User: The target is a MarR family transcriptional regulator from Actinomycetes: MMRRGVAERGLTTARAGLLWVLFHGGPMTQRALATRLRVTPRNVTGLLDALEADELVVRGPHPTDRRALLVSLTERGRALTTALRGGRDELAVALFGDIPGPRLEAFHTELETVLERLRAAGATPPRSPSEPARPHGRSD

The starting minibinder is: SRGRRYRRLLLLLMLLAVRSPAVRRALERVARSPGSEPMRFFVSAARSAARDGSPAARDFLEDFFRD

The two are predicted to dock like this:
């Protein structure tokens, strides 16, 4: 357990999403977090319990609402979130940094086209093998 | 602006990984390298979004890679 990194510490996408919201938005209430993450108050409480147990967040008194808690990143939570951002940025540069801008734009367009075709194919039931399947006039 | 363009492309690649097991498997091979811990997490997020159809996993990918 103590030897685990980011993924091995049980950091789920829901927990990472909460950290990311705090990283960008600063301290906020549990209610605000539930709204931003589109989860129930009970669900956000569970996320915060886990994150606090891992010392990634802290809940403290709200400056103007005595019934609310203000959720903040700890130094450890900020460091973890910063490391995730750094990894993202490094990966993006490694993948695309040597590709000229016009070629990147062309690749972006093709990638969007591929994603749209995958979405359309997933939404369409299997068809008879008569004419090639063509969501957008493509032939097989 | 150039950094934002790279992040947009990475977002699209991660969304492709959600829909394509072949893309996920390729990224997982890259993620086995030492020091790839953030990459392993990103691939795990894509796998979760694919398996569960969870809005939370997809929302995370879109929010995180947008900025």
């Amino acid at each position: 357990m103590m030897r685990r990194g980011v993924a091995e510490r049980g950091l789920t996408t829901a927990r990472a999403g909460l950290l990311w919201v705090l990283f960008h938005g600063g301290p906020m209430t549990q209610r605000a977090l539930a709204t931003r993450l589109r989860v129930t108050p009970r669900n956000v409480t569970g996320l915060l319990d886990a994150l606090e147990a891992d010392e990634l967040v802290v809940r403290g008194p709200h400056p103007t609402d005595r019934r609310a808690l203000l959720v903040s990143l700890t130094e450890r939570g900020r460091a973890l979130t910063t490391a995730l951002r750094g990894g993202r940025d490094e990966l993006a540069v490694a993948l695309f940094g040597d590709i000229p801008g016009p070629r990147l734009e062309a690749f972006h367009t093709e990638l969007e086209t591929v994603l749209e075709r995958l979405r359309a194919a997933g939404a369409t039931p299997p068809r008879s093998p008569s004419e090639p399947a063509r969501p957008h006039g493509r032939s097989d | 602006s150039r950094g934002r363009r790279y992040r947009r492309l990475l977002l699209l690649l991660m969304l492709l990984a959600v829909r394509s097991p072949a893309v996920r498997r390729a990224l997982e091979r890259v993620a086995r390298s030492p020091g790839s811990e953030p990459m392993r997490f990103f691939v795990s997020a894509a796998r979760s979004a694919a398996r569960d159809g969870s809005p939370a996993a997809r929302d995370f990918l879109e929010d995180f890679f947008r900025d």

Advisor: All structures and binding effects discussed here are computed predictions, not measurements.

User: What does F41→L do to the starting binder?

Advisor: F41→L is predicted to bind about as tightly as the start, which remains the reference. In helix 3, the phenylalanine rests against target L11, T12, A16 and L84. Leucine keeps only A16 and L84, suggesting that a smaller hydrophobic side chain suffices here.

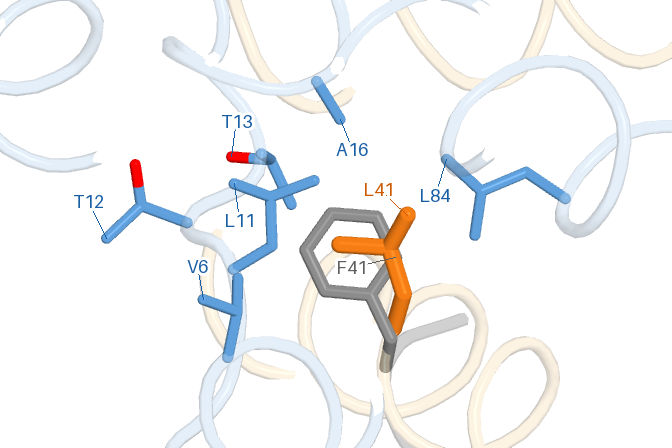
F41→L, with the old side chain gray, the new one orange, and target residues including L11, A16 and L84 blue. The close-ups each come from a single predicted structure, whose polar contacts are dashed; the description keeps to bonds found in a majority of the models.

User: What about L15→M?

Advisor: L15→M leaves predicted binding essentially unchanged. Either side chain reaches from helix 1 to target L115, so one hydrophobic contact appears to replace another. The reference keeps leucine.

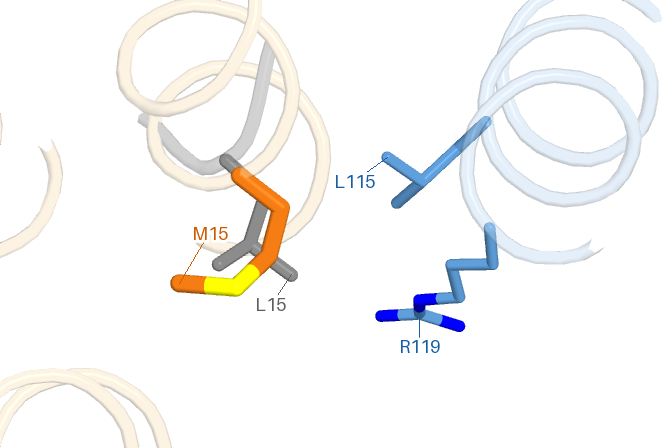
L15→M beside target L115 and R119.

User: And Y6→T, R7→I, L9→D and L12→F together?

Advisor: This variant is predicted to bind far more weakly, and has no reliable placement on the target. In the reference, these helix 1 positions cover target residues including R88, F96, L104 and L111. Putting aspartate against a hydrophobic surface is plausibly costly, but no mutation is isolated.

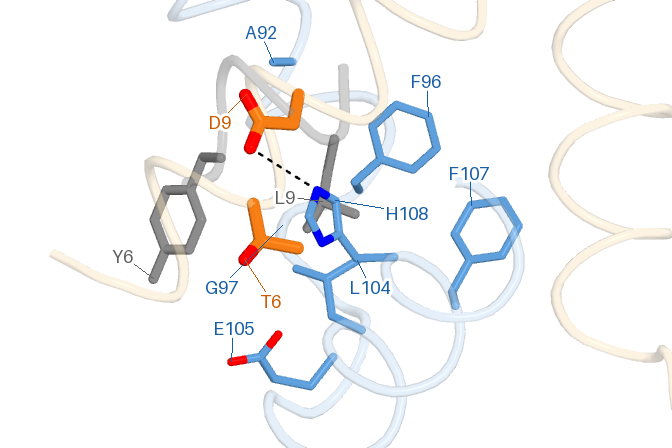
Y6→T and L9→D near target F96, L104 and F107.

User: How do L13→V, L16→R, F41→L and A45→R fare?

Advisor: Much weaker binding is predicted, with the binder's position uncertain. Originally, binder L13 and L16 graze the hydrophobic surface around target L111, and binder A45 grazes target T13. F41→L is tolerated alone, so suspicion falls on the other mutations or their combination.

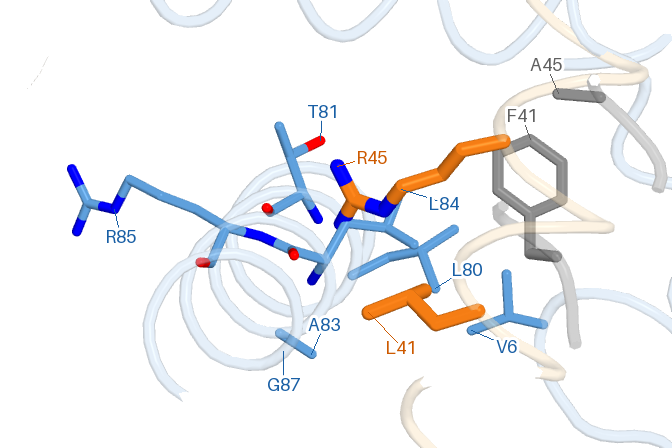
F41→L and A45→R, overlaid on the reference pose, near target A83, L84 and R85.

User: What happens with D67→E?

Advisor: Predicted affinity is about level, and the reference stands. The binder's terminal aspartate hydrogen-bonds to target H24, whereas glutamate only brushes W20, H24 and R88. That bond seems dispensable.

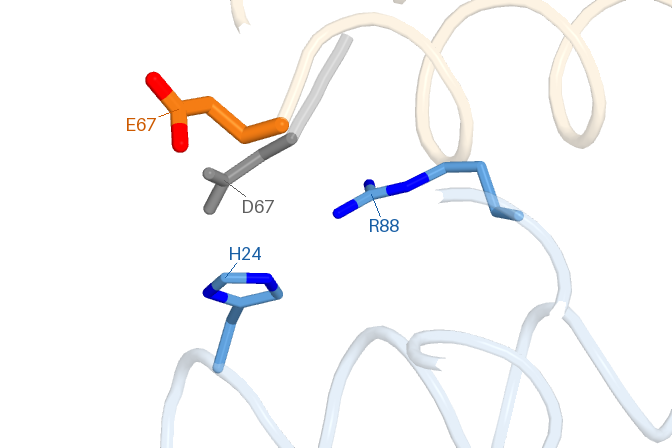
D67→E with target H24 and R88.

User: What about L10→I, L15→M, R19→K and E37→D?

Advisor: The variant is predicted to bind far more weakly, and no dependable arrangement emerges. In the reference, binder L10 lies against target R88, L91 and A92, while binder R19 hydrogen-bonds to the backbone of target L118. Even conservative mutations alter branching and reach, though the cause here is unresolved.

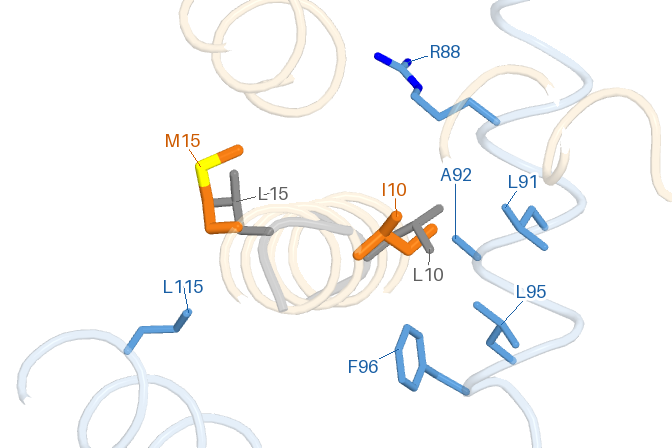
L10→I and L15→M near target L91, A92 and L115.

User: And G3→L?

Advisor: With G3→L, the binder is predicted to bind more tightly, and this becomes the reference. Glycine has no stable target contact, while leucine reaches target D89 from the start of helix 1. The added packing may help, as may leucine's greater preference for a helix.

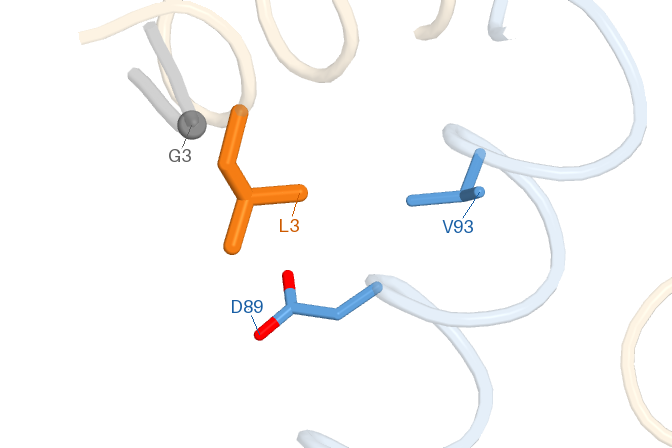
G3→L beside target D89 and V93.

User: What do Y6→L, L9→D, P38→G and F42→V do?

Advisor: They weaken predicted binding and are dropped. The binder shifts: position 6 leaves target A92, V93, F96 and G97 to lie against L104, E105 and H108, and aspartate at position 9 merely skims target H108. In helix 3, packing against target G87 and L91 fades. Lost hydrophobic coverage is a likely shared cause.

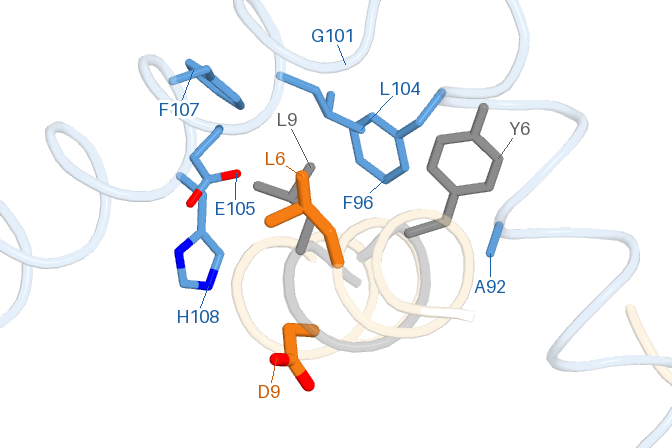
Y6→L and L9→D near target F96, L104 and H108.

User: How does A45→F fare?

Advisor: A45→F is predicted to bind much more tightly, and joins G3→L in the reference. Alanine hardly reaches target T13, but the phenyl ring extends from helix 3 onto target L11, T13 and A16, apparently filling unused space. Binder S48 also gains hydrogen bonds to the side chain and backbone of target T13.

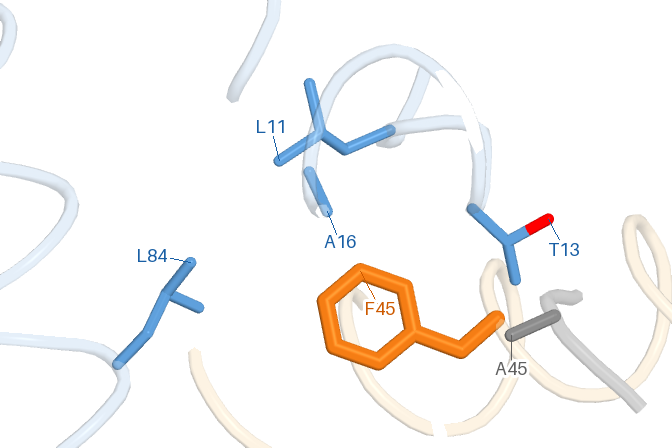
A45→F among target L11, T13, A16 and L84.

User: And A49→N?

Advisor: This variant is predicted to bind more weakly. Both residues make only glancing contact from helix 3 with target T13. Binder F41 loses target L11, but the contacts offer no clear explanation.

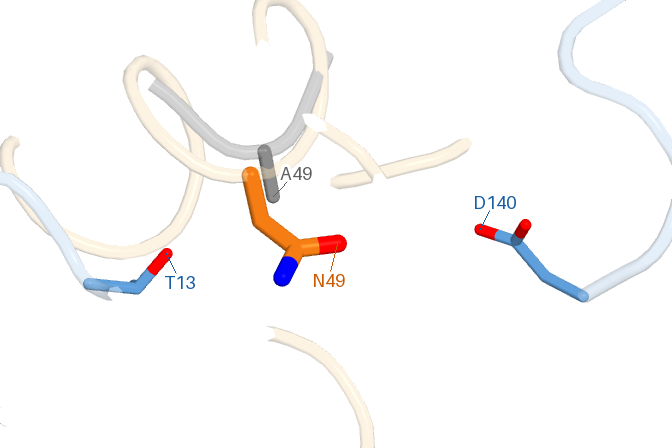
A49→N with target T13 and D140.

User: What about L61→V?

Advisor: Predicted binding is far weaker. Leucine in helix 4 just brushes target T13, valine has no lasting contact, and binder P38 loses target G87. These small changes hardly explain the drop; perhaps beta-branched valine supports the helix or fold less well.

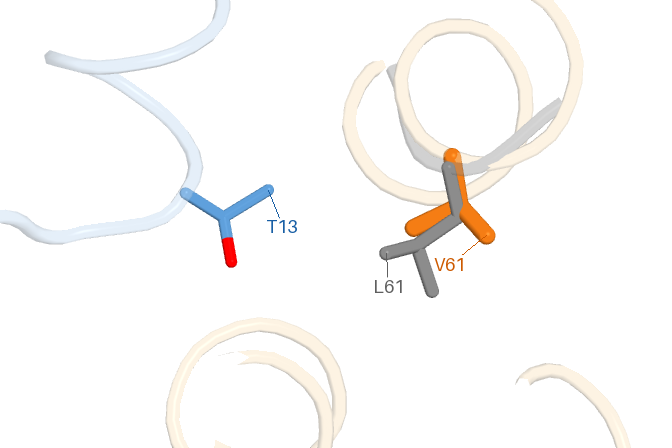
L61→V near target T13.

User: What does L3→A do?

Advisor: L3→A is predicted to bind far more weakly. Alanine cannot keep leucine's contact with target D89, and binder D67 loses a salt bridge to target R88. Since alanine also favors helices, leucine's advantage probably involves its longer side chain.

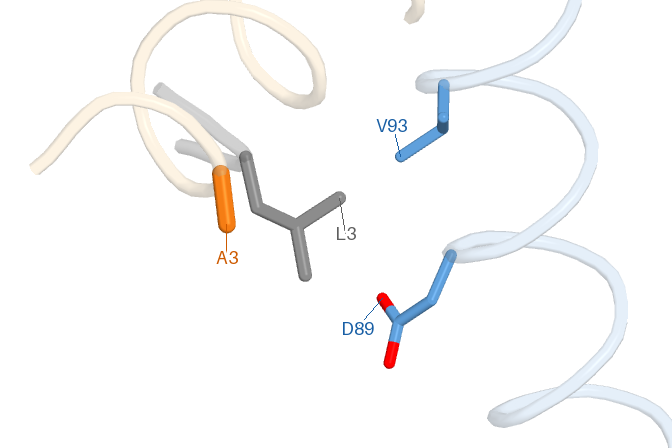
L3→A beside target D89 and V93.

User: And Y6→R?

Advisor: Expected affinity falls sharply. Tyrosine spreads across target A92, V93, F96, G97 and L104. Arginine adds a hydrogen bond to the backbone of target G97 but gives up V93 and L104, while binder S48 loses its bonds to target T13. This largely nonpolar patch seems to suit a broad ring better than a charged chain.

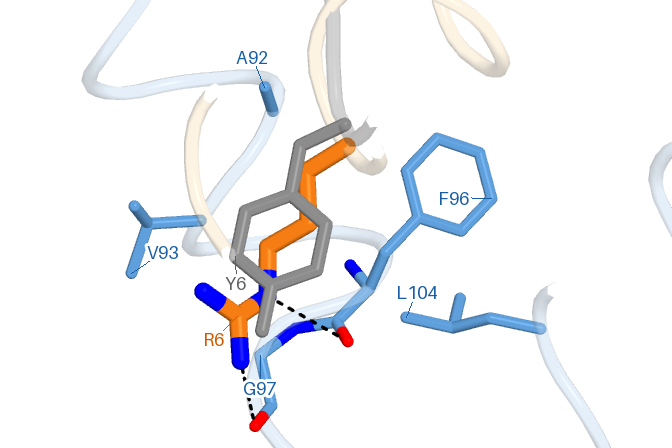
Y6→R among target A92, V93, F96, G97 and L104.

User: How about L3→F, R5→Q, L9→F and L13→K?

Advisor: That combination is predicted to bind much more weakly. The binder moves, its Y6 leaving target A92, V93 and F96, and its position 9 leaving target F96, L104 and F107. Glutamine also forfeits the salt bridge from binder R5 to target E105. Helix 1 appears displaced from its hydrophobic seat, though no single mutation can be blamed.

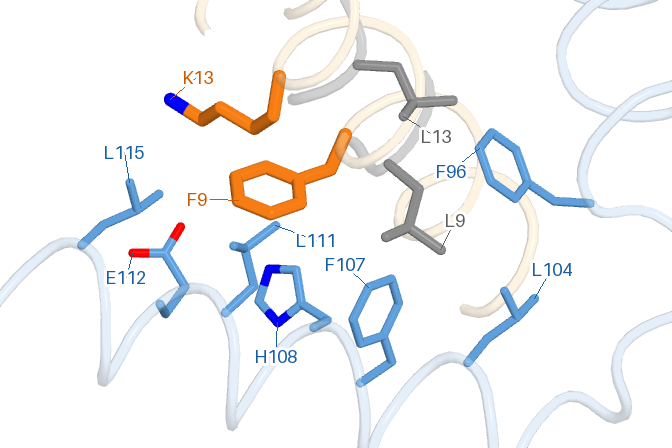
L9→F and L13→K near target F96, H108, L111 and L115.

User: What happens with L12→Y?

Advisor: L12→Y makes little difference to predicted binding, so leucine stays. Tyrosine retains the helix 1 contacts with target H108, L111, E112 and L115 and adds a hydrogen bond to E112. That bond may only repay the cost of displacing water.

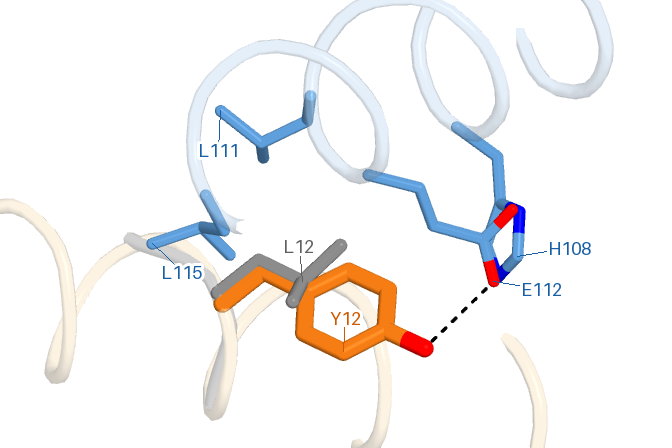
L12→Y among target H108, L111, E112 and L115.

User: And L9→F, L12→Y, S44→V and L61→F?

Advisor: Together they are predicted to make the binder bind far more weakly. Binder F9 adds target L111 and binder F61 settles against target T13, but valine removes the hydrogen bond from binder S44 to the backbone of target L11. Binder L15 also loses target L115. With L12→Y neutral alone, crowding or the missing bond could be responsible.

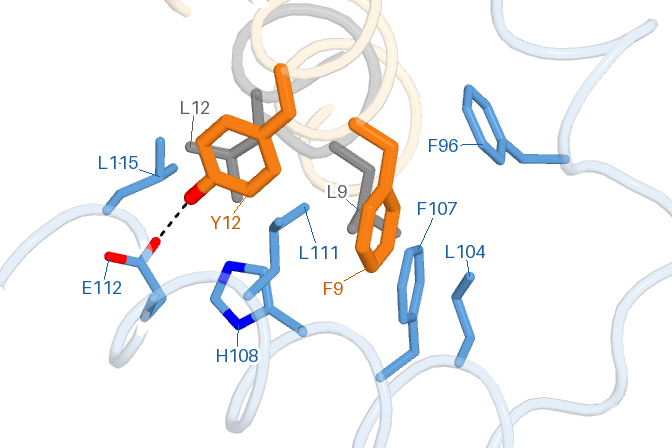
L9→F and L12→Y near target F96, F107, L111 and E112.

User: What about L10→M, L13→G, F41→W and D67→K?

Advisor: This variant is predicted to bind more tightly, and all four mutations enter the reference. Methionine keeps target L91 and A92, and glycine stays marginal near target L111. Tryptophan trades target V6, A7 and L11 for A83 while retaining L84. Lysine lies against target W20 and H24, although it loses the salt bridge to R88 and approaches the similarly charged R36. Better packing may outweigh those costs, but the credit belongs to the set.

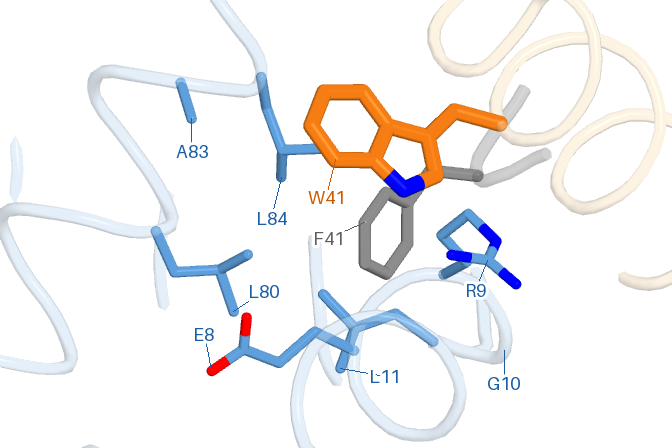
F41→W near target L11, L80, A83 and L84.

User: How does W41→E fare?

Advisor: Far weaker binding is predicted. Glutamate abandons tryptophan's contacts with target A83 and L84 and only skims G5 and V6, while binder P38 loses target G87 and L91. As phenylalanine, leucine and tryptophan are all accommodated, position 41 seems to need hydrophobic character more than a particular size.

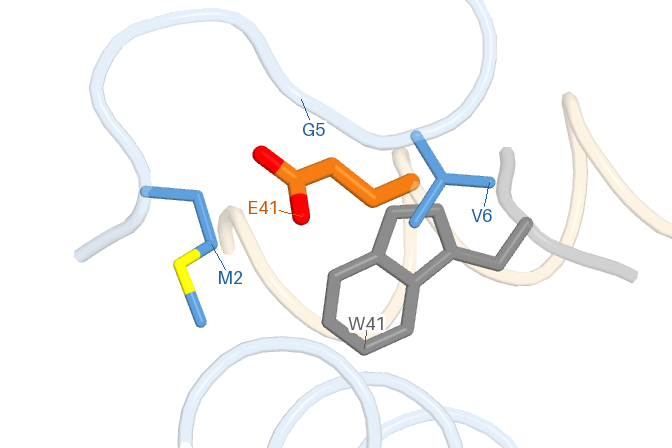
W41→E, with the old binder overlaid on the new pose, near target M2, G5 and V6.

User: And L12→R?

Advisor: L12→R is predicted to bind about as tightly as the reference and is not kept. Arginine loses target H108, holds L111, E112 and L115, and forms a salt bridge with E112. Its aliphatic stem probably stands in for leucine, and the charge pair may offset the lost packing.

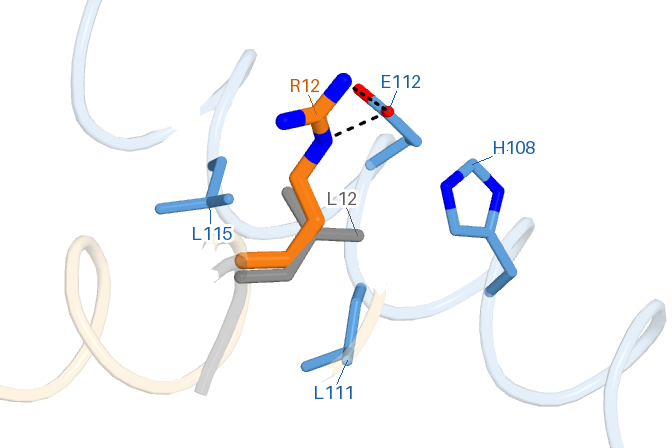
L12→R among target H108, L111, E112 and L115.

User: Which design is best overall?

Advisor: It carries G3→L, L10→M, L13→G, F41→W, A45→F and D67→K. It is predicted to bind far more tightly than the start, with a confidently modelled interface.

Its sequence is: SRLRRYRRLMLLGMLLAVRSPAVRRALERVARSPGSEPMRWFVSFARSAARDGSPAARDFLEDFFRK

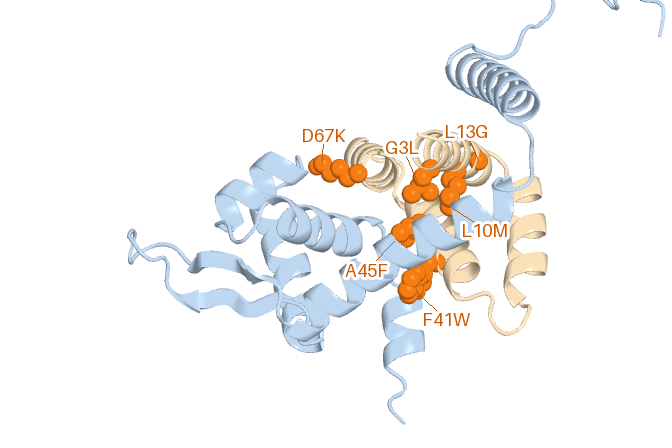
The final complex, with the target pale blue, the binder pale orange, and side chains that differ from the start as orange spheres.

User: What does this target want from a binder?

Advisor: The predictions favor broad hydrophobic coverage. On binder helix 1, that means aromatic Y6 and aliphatic L9 against the patch around target F96 and L104, with leucine at position 3 reaching target D89. Binder position 10 offers leucine or methionine to target L91 and A92. Position 12 is more permissive, accepting leucine, tyrosine or arginine, all of which cover target L111 and L115.

On helix 3, the predictions favor phenylalanine at position 45 against target L11, T13 and A16, the clearest single gain, and a hydrophobic residue at position 41 against target L84. Binder F60 and F64 on helix 4 cover target W20, and polar links join binder R5, S48 and D59 to target E105, T13 and R38, respectively, though none of these binder residues is varied alone.

The predictions disfavor arginine at binder position 6, glutamate at 41, asparagine at 49, and shortening the leucines at 3 or 61. Every combination that replaces binder L9 also weakens predicted binding, although its own share is unknown. An added hydrogen bond or salt bridge to target E112 brings no evident gain, so preserving and extending the packing comes first.